Student: The target is the CARD-like caspase of Singapore grouper iridovirus: MYTSNCMLKRRRTFIERSSESTVVGIIKRMQEIGVINRGEACEIMECNPTRADKARRIIDSVRKKGNCACTVFVREIMTMDQELAVLMELE

The starting nanobody, numbered sequentially, is: QVQLQESGGGLVQAGGSLRLSCAASGGTSRVKVYGWFRQAPGKEREFVAASIVAIDVTYYADSVRGRFTISRDNAKNTVYLEMNSLKPEDTAVYYCAASNSFLEDIGDPDGYAFWGQGTQVTVSS

Predicted starting complex, target first:
Amino acid sequence: MYTSNCMLKRRRTFIERSSESTVVGIIKRMQEIGVINRGEACEIMECNPTRADKARRIIDSVRKKGNCACTVFVREIMTMDQELAVLMELE
Amino acid sequence: QVQLQESGGGLVQAGGSLRLSCAASGGTSRVKVYGWFRQAPGKEREFVAASIVAIDVTYYADSVRGRFTISRDNAKNTVYLEMNSLKPEDTAVYYCAASNSFLEDIGDPDGYAFWGQGTQVTVSS
Repeated sequence: MYTSNCMLKRRRTFIERSSESTVVGIIKRMQEIGVINRGEACEIMECNPTRADKARRIIDSVRKKGNCACTVFVREIMTMDQELAVLMELE
Repeated sequence: QVQLQESGGGLVQAGGSLRLSCAASGGTSRVKVYGWFRQAPGKEREFVAASIVAIDVTYYADSVRGRFTISRDNAKNTVYLEMNSLKPEDTAVYYCAASNSFLEDIGDPDGYAFWGQGTQVTVSS
């Protein structure tokens, strides 16, 4: 189980070390799964010009949505980008 | 509007097994979480297990971990609770629940908008 606090500890690593493709991919996956809605996904993509800004917005949005959302986020990172998952110390 | 109907309850000896079913209908494409709760006489409704629909993630109360398994059949829109090594303490009315949102606390019944009518499970010693 990954809590909002667990995500807070890993926030900096995600923001600093994620690739553009992983950030865009995770935003799309979170919309597809329903963690964020279409409007939220569009706002993140359109109103945040840098990779780091998008990364910050998606992890903070997920953290605010609770422990279930955080668990989904982590599981998708582990599936999508194993190298990032290792850097973030995900199990 | 999501509708849930439990079945499979009954009387079983301690150490025995039961499988509960929860048939879901009515707008189920929006359901994000299915849960099982139980309520013994004179007690508050307590969390048993939950499953996130979009991915293969499950949660269990500590009291049932290793003995109970939640699963789903997407084709039948049915959620199952397989209960093994049953104890008299497991005696309760078991409820299926569903939520259209990802929950802050998967074990909080107040987060679930849809509920079945319940099925009685009685475990005799």

Tutor: All structures and binding effects here are computed, not measured.

Student: Would K32R in the binder's CDR1 strengthen the predicted grip? K32 has no reliable contacts to go on.

Tutor: No, predicted binding stays roughly where it was. Neither design docks convincingly, and K32 stays.

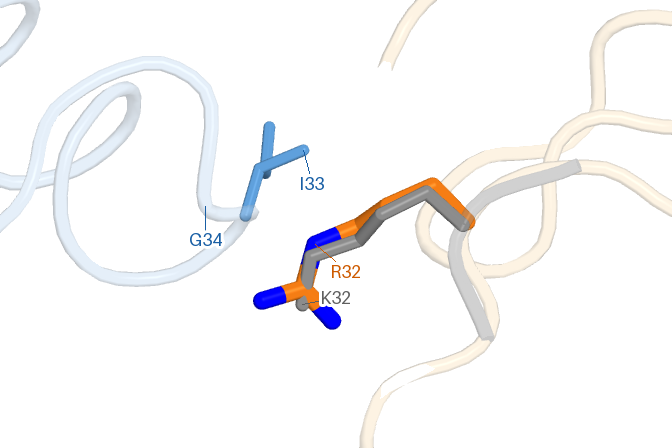
K32R near target I33 and G34, with the old side chain gray, the new one orange and target residues blue. Dashes in these pictures mark polar contacts in a single prediction; the description keeps to bonds found in a majority of the models.

Student: Sort F102Y with E104N, at CDR3 positions also lacking defined contacts: stronger predicted binder, weaker, or no change?

Tutor: Stronger in the model, so this becomes the parent. Y102 hydrogen-bonds to the target's I33 backbone and rests against G34, V35, C68 and V72. N104 touches target G66 and hydrogen-bonds with N67. Both side chains can donate hydrogen bonds, which probably suits this exposed backbone, though their effects aren't separated here.

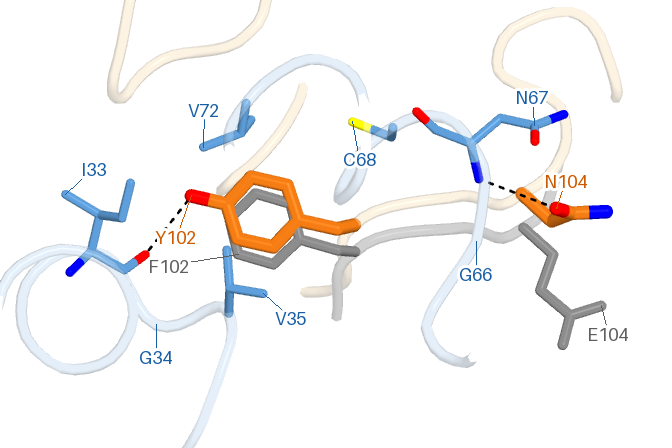
F102Y and E104N with target I33, N67, C68 and V72.

Student: True or false: Y102H, L103F and N104P together loosen predicted binding. Besides the contacts just described, L103 shares a backbone hydrogen bond with target C68.

Tutor: True, it is predicted to bind less tightly, with no dependable placement. Proline lacks asparagine's hydrogen-bond donors, which may contribute. The parent stays.

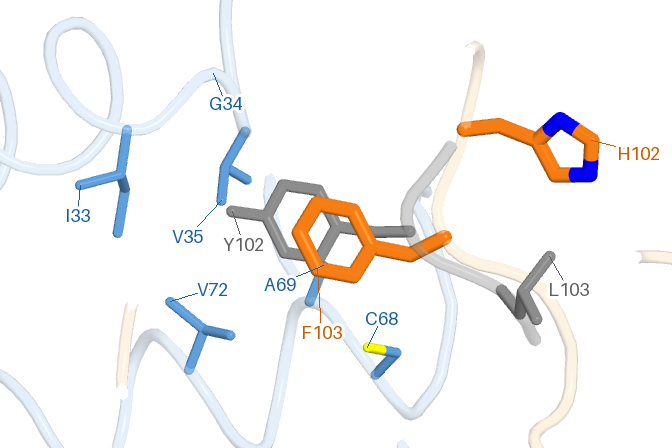
L103F and Y102H laid onto the parent's pose, near target I33, C68 and V72.

Student: Would D56T, V57Y and Y102R improve the modelled grip? In CDR2, D56 has no steady partner and V57 touches target R75; Y102 covers the patch around target V35.

Tutor: No, the predicted grip is far weaker and docking becomes uncertain. Charged arginine may suit that largely nonpolar patch poorly, but any of the three could be responsible.

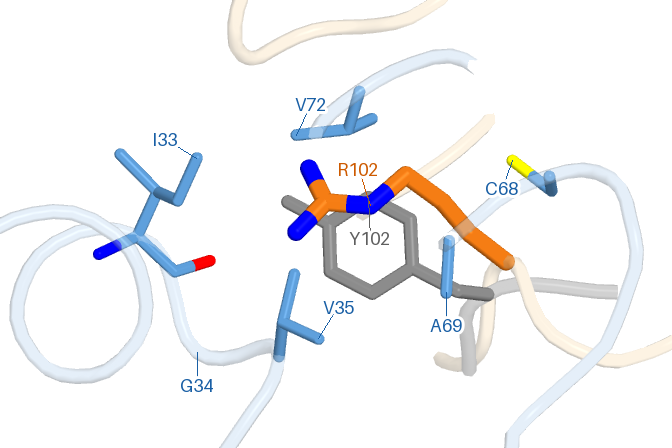
Y102R laid onto the parent's pose, beside target V35, C68 and V72.

Student: Where does the prediction put A54L with L103V: stronger, weaker or unchanged? A54 touches target I33, and L103 bonds to the target's C68 backbone.

Tutor: Far weaker in the model, with no clear binding position. Leucine may crowd a space that fits alanine, or branched valine may disturb the CDR3 backbone.

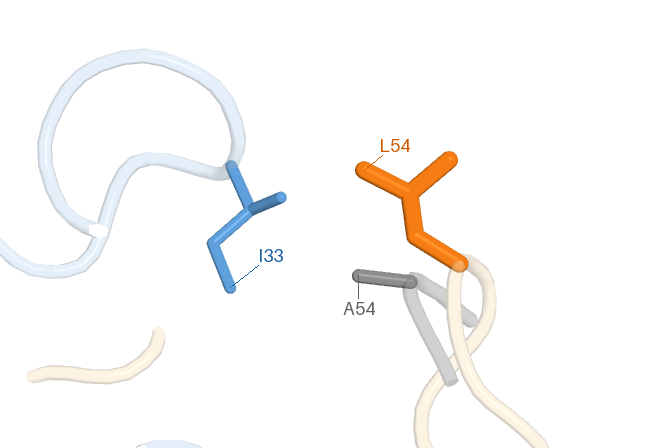
A54L beside target I33.

Student: True or false: I55V, trimming a CDR2 residue lying against target V72 and R75, lowers predicted affinity.

Tutor: False; it is predicted to bind more tightly and becomes the parent. V55 keeps both contacts and adds target E76. The smaller side chain may let the loop settle against that helix.

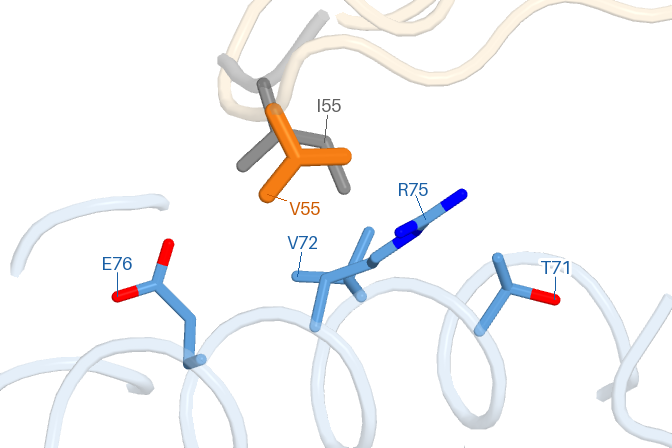
I55V with target T71, V72, R75 and E76.

Student: Would I52V, A54L and V55P tighten predicted binding? I52 touches target C68 and V72, A54 meets target I33, and V55 sits on that helix.

Tutor: No, the expected grip weakens greatly, and no trustworthy pose remains. Crowding at 54 is again plausible, and proline could distort CDR2.

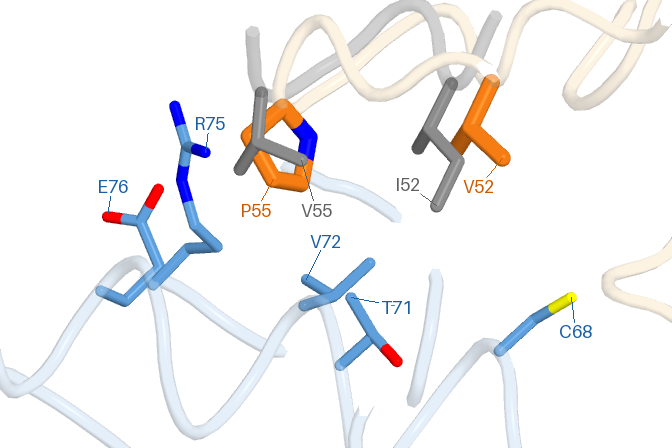
V55P and I52V near target C68, V72, R75 and E76.

Student: How does the model sort Y59F: stronger, weaker or unchanged? Y59, in CDR2, touches target M1 and hydrogen-bonds to T71.

Tutor: A weaker predicted binder, so Y59 stays. F59 touches both residues but loses the hydrogen bond, and V55 loses target R75. The hydroxyl seems useful in this parent.

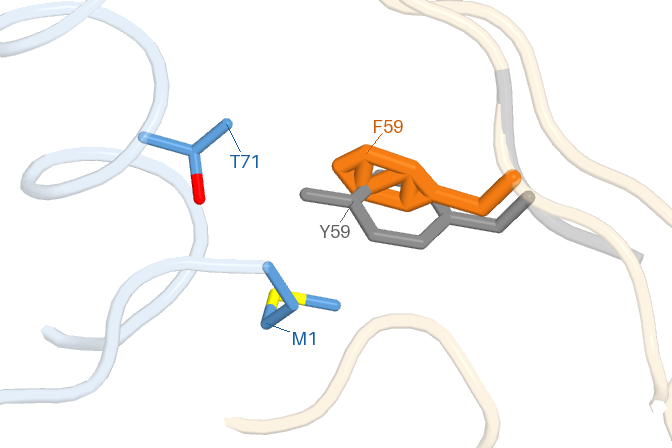
Y59F beside target M1 and T71.

Student: True or false: V33E with Y59R is predicted to bind less tightly. Binder V33, in CDR1, grazes target C68, while Y59 meets target M1 and T71.

Tutor: True, predicted binding falls sharply and the docking is unreliable. Both mutations put charge against uncharged partners, where shedding water is probably costly.

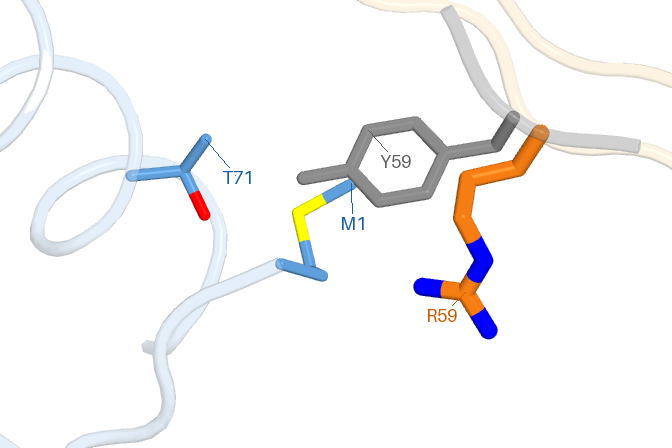
Y59R beside target M1 and T71.

Student: Would I52V, Y59L and Y102F strengthen the computed grip? I52 touches target C68 and V72, Y59 bonds to target T71, and Y102 bonds to target I33, in a patch that now includes A69.

Tutor: No, it is predicted to be far weaker. V52 only brushes target I33 and C68. L59 touches target M1 and C68, and F102 keeps its packing, but both hydroxyl bonds vanish. L103 and N104 each lose a hydrogen bond too, and V55 trades target R75 for I33. Several small losses probably add up.

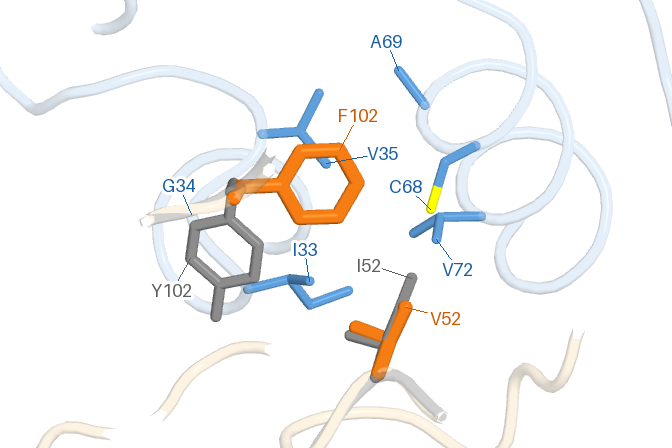
Y102F and I52V near target I33, C68 and V72, with the parent laid onto the new pose.

Student: Stronger, weaker or unchanged in the model: I52W, A54I and Y102L? The old residues surround target I33, C68 and V72.

Tutor: A far weaker predicted binder, without a settled pose. Larger CDR2 residues may overfill the interface, while leucine lacks tyrosine's ring and hydroxyl.

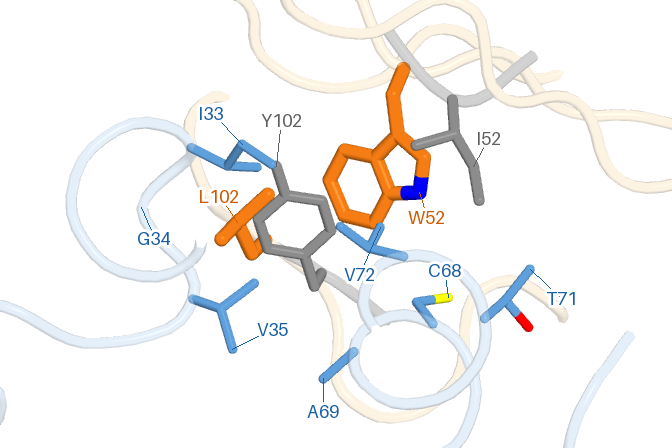
Y102L and I52W near target I33, V35, C68 and V72.

Student: True or false: V55T with Y59F reduces predicted affinity. V55 contacts target V72, R75 and E76; Y59 contacts target M1 and T71.

Tutor: True, and the predicted drop is large. T55 merely skims target V72 and E76, and F59 touches only T71. Y102 gains packing against target I33 but loses A69 and V72, and L103 loses its backbone bond. Since Y59F alone costs less, polar threonine probably fits valine's site poorly.

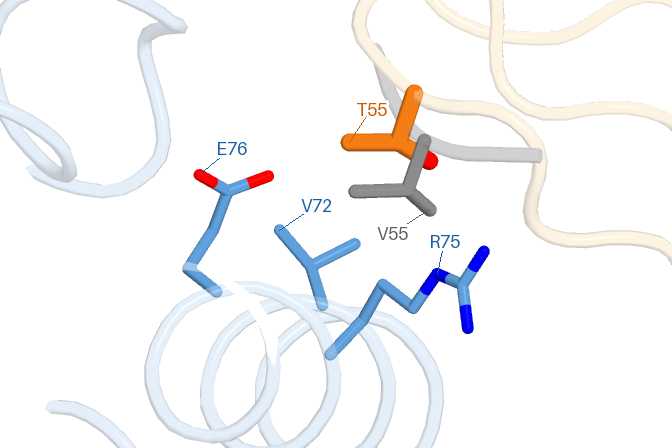
V55T with target V72, R75 and E76.

Student: Would S101D, at a CDR3 position with no lasting target contact, strengthen the predicted grip?

Tutor: No, modelled binding stays about level, so S101 remains. Binder I106 gains contact with target C68, but D101 finds no partner, which may explain the indifference.

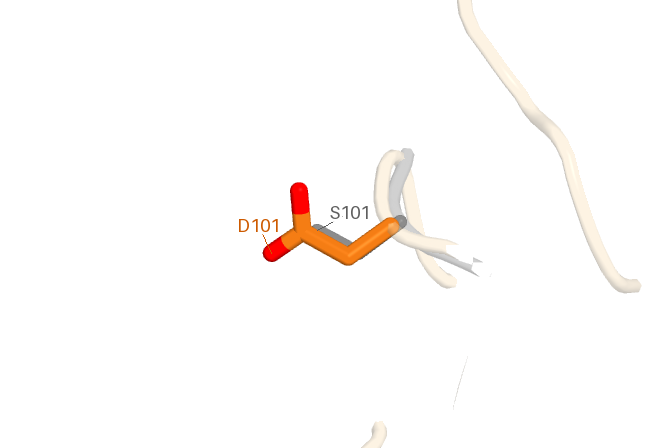
S101D, with no target residue close enough to draw.

Student: Sort Y102F alone: predicted stronger, weaker or unchanged? Y102 bonds to the target's I33 backbone and covers the neighbouring patch.

Tutor: Weaker, by prediction. F102 touches target I33, V35, C68 and V72 without that bond. K32 now bonds to the same backbone and I106 reaches target C68, apparently without compensating. This isolates the value of the hydroxyl.

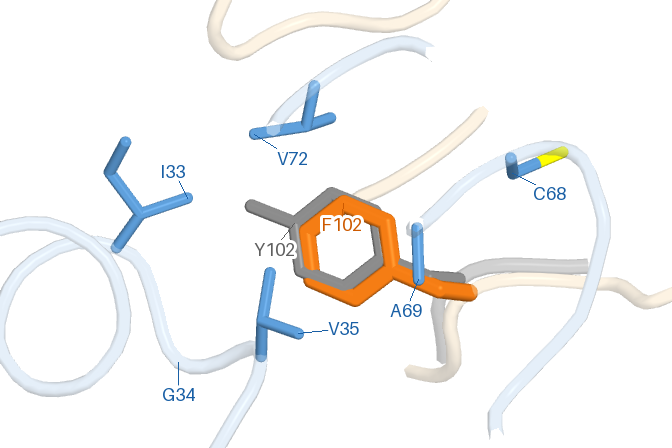
Y102F with target I33, V35, C68 and V72.

Student: True or false: Y59H, Y102H and L103E weaken modelled binding. The old residues hydrogen-bond to target T71, I33 and C68, respectively.

Tutor: False; predicted binding is roughly equal, and the parent stays. H59 keeps only target M1, while H102 stays on the patch and forms a backbone bond with target A69. E103 makes a salt bridge to target K65, though near the like-charged E40. N104 and D105 also rearrange the loop's hydrogen bonds, so gains may offset losses.

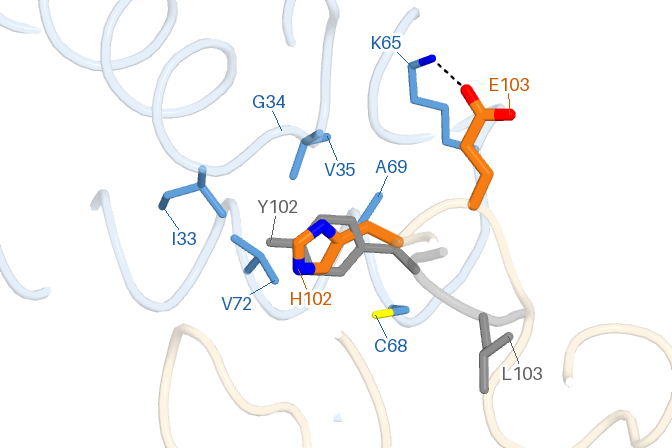
Y102H and L103E near target I33, K65, C68 and A69.

Student: Would K32E with V57P improve the expected grip? K32 touches target G34, and V57 lies against target T71 and R75.

Tutor: No, predicted binding is far weaker, with no credible placement. Proline may bend CDR2 away from the helix, but the charge reversal could also matter.

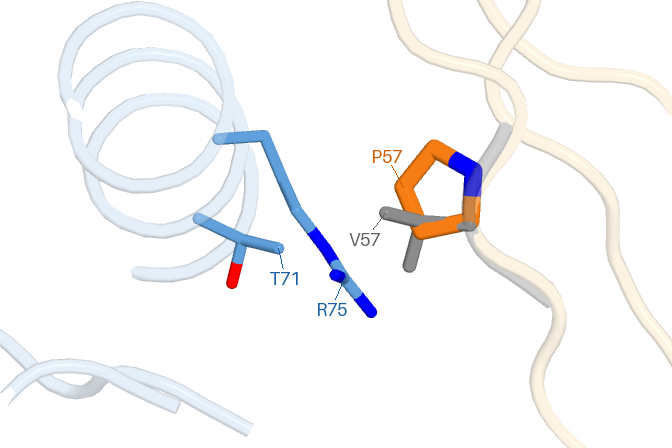
V57P laid onto the parent's pose, beside target T71 and R75.

Student: Which predicted bin fits V33I, D56G and Y59F: stronger, weaker or unchanged? Binder V33 grazes target C68, D56 has no steady contact, and Y59 meets target M1 and T71.

Tutor: A stronger predicted binder, and the new parent. Binder I33 now packs against target C68, as does I106. G56 has no steady partner, and F59 keeps only target M1. Since Y59F alone is unfavorable, fuller packing at 33 or glycine's flexibility probably helps, but neither is isolated.

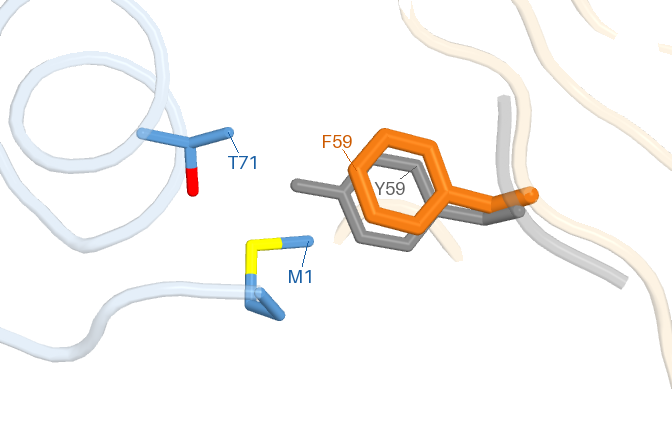
Y59F with target M1 and T71.

Student: Which design comes out best overall?

Tutor: That one, carrying V33I, I55V, D56G, Y59F, F102Y and E104N. It is predicted to bind far better than the start, with moderate confidence in its interface: QVQLQESGGGLVQAGGSLRLSCAASGGTSRVKIYGWFRQAPGKEREFVAASIVAVGVTFYADSVRGRFTISRDNAKNTVYLEMNSLKPEDTAVYYCAASNSYLNDIGDPDGYAFWGQGTQVTVSS

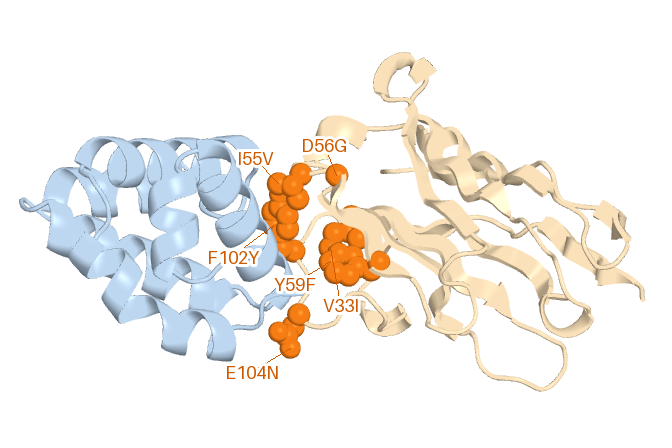
The final complex, with the target pale blue, the binder pale orange and side chains that differ from the start as orange spheres.

Student: So what does this target want from a binder?

Tutor: The predictions favor nonpolar packing around target C68 and V72, edged by hydrogen bonds to backbone. In CDR3, that means tyrosine at 102 reaching target I33, a backbone at 103 that pairs with target C68, and asparagine at 104 for target N67. They also favor isoleucines at binder 33, 52 and 106 against target C68, and compact A54, V55 and V57 in CDR2. An aromatic residue at 59 covers target M1, with the need for its hydroxyl depending on the accompanying mutations.

They disfavor removing the hydroxyl from Y102. Less certainly, because these mutations come in combinations, they argue against extra bulk at binder 52 or 54, threonine at 55, charge at 33 or 59, and proline in the contacting loops.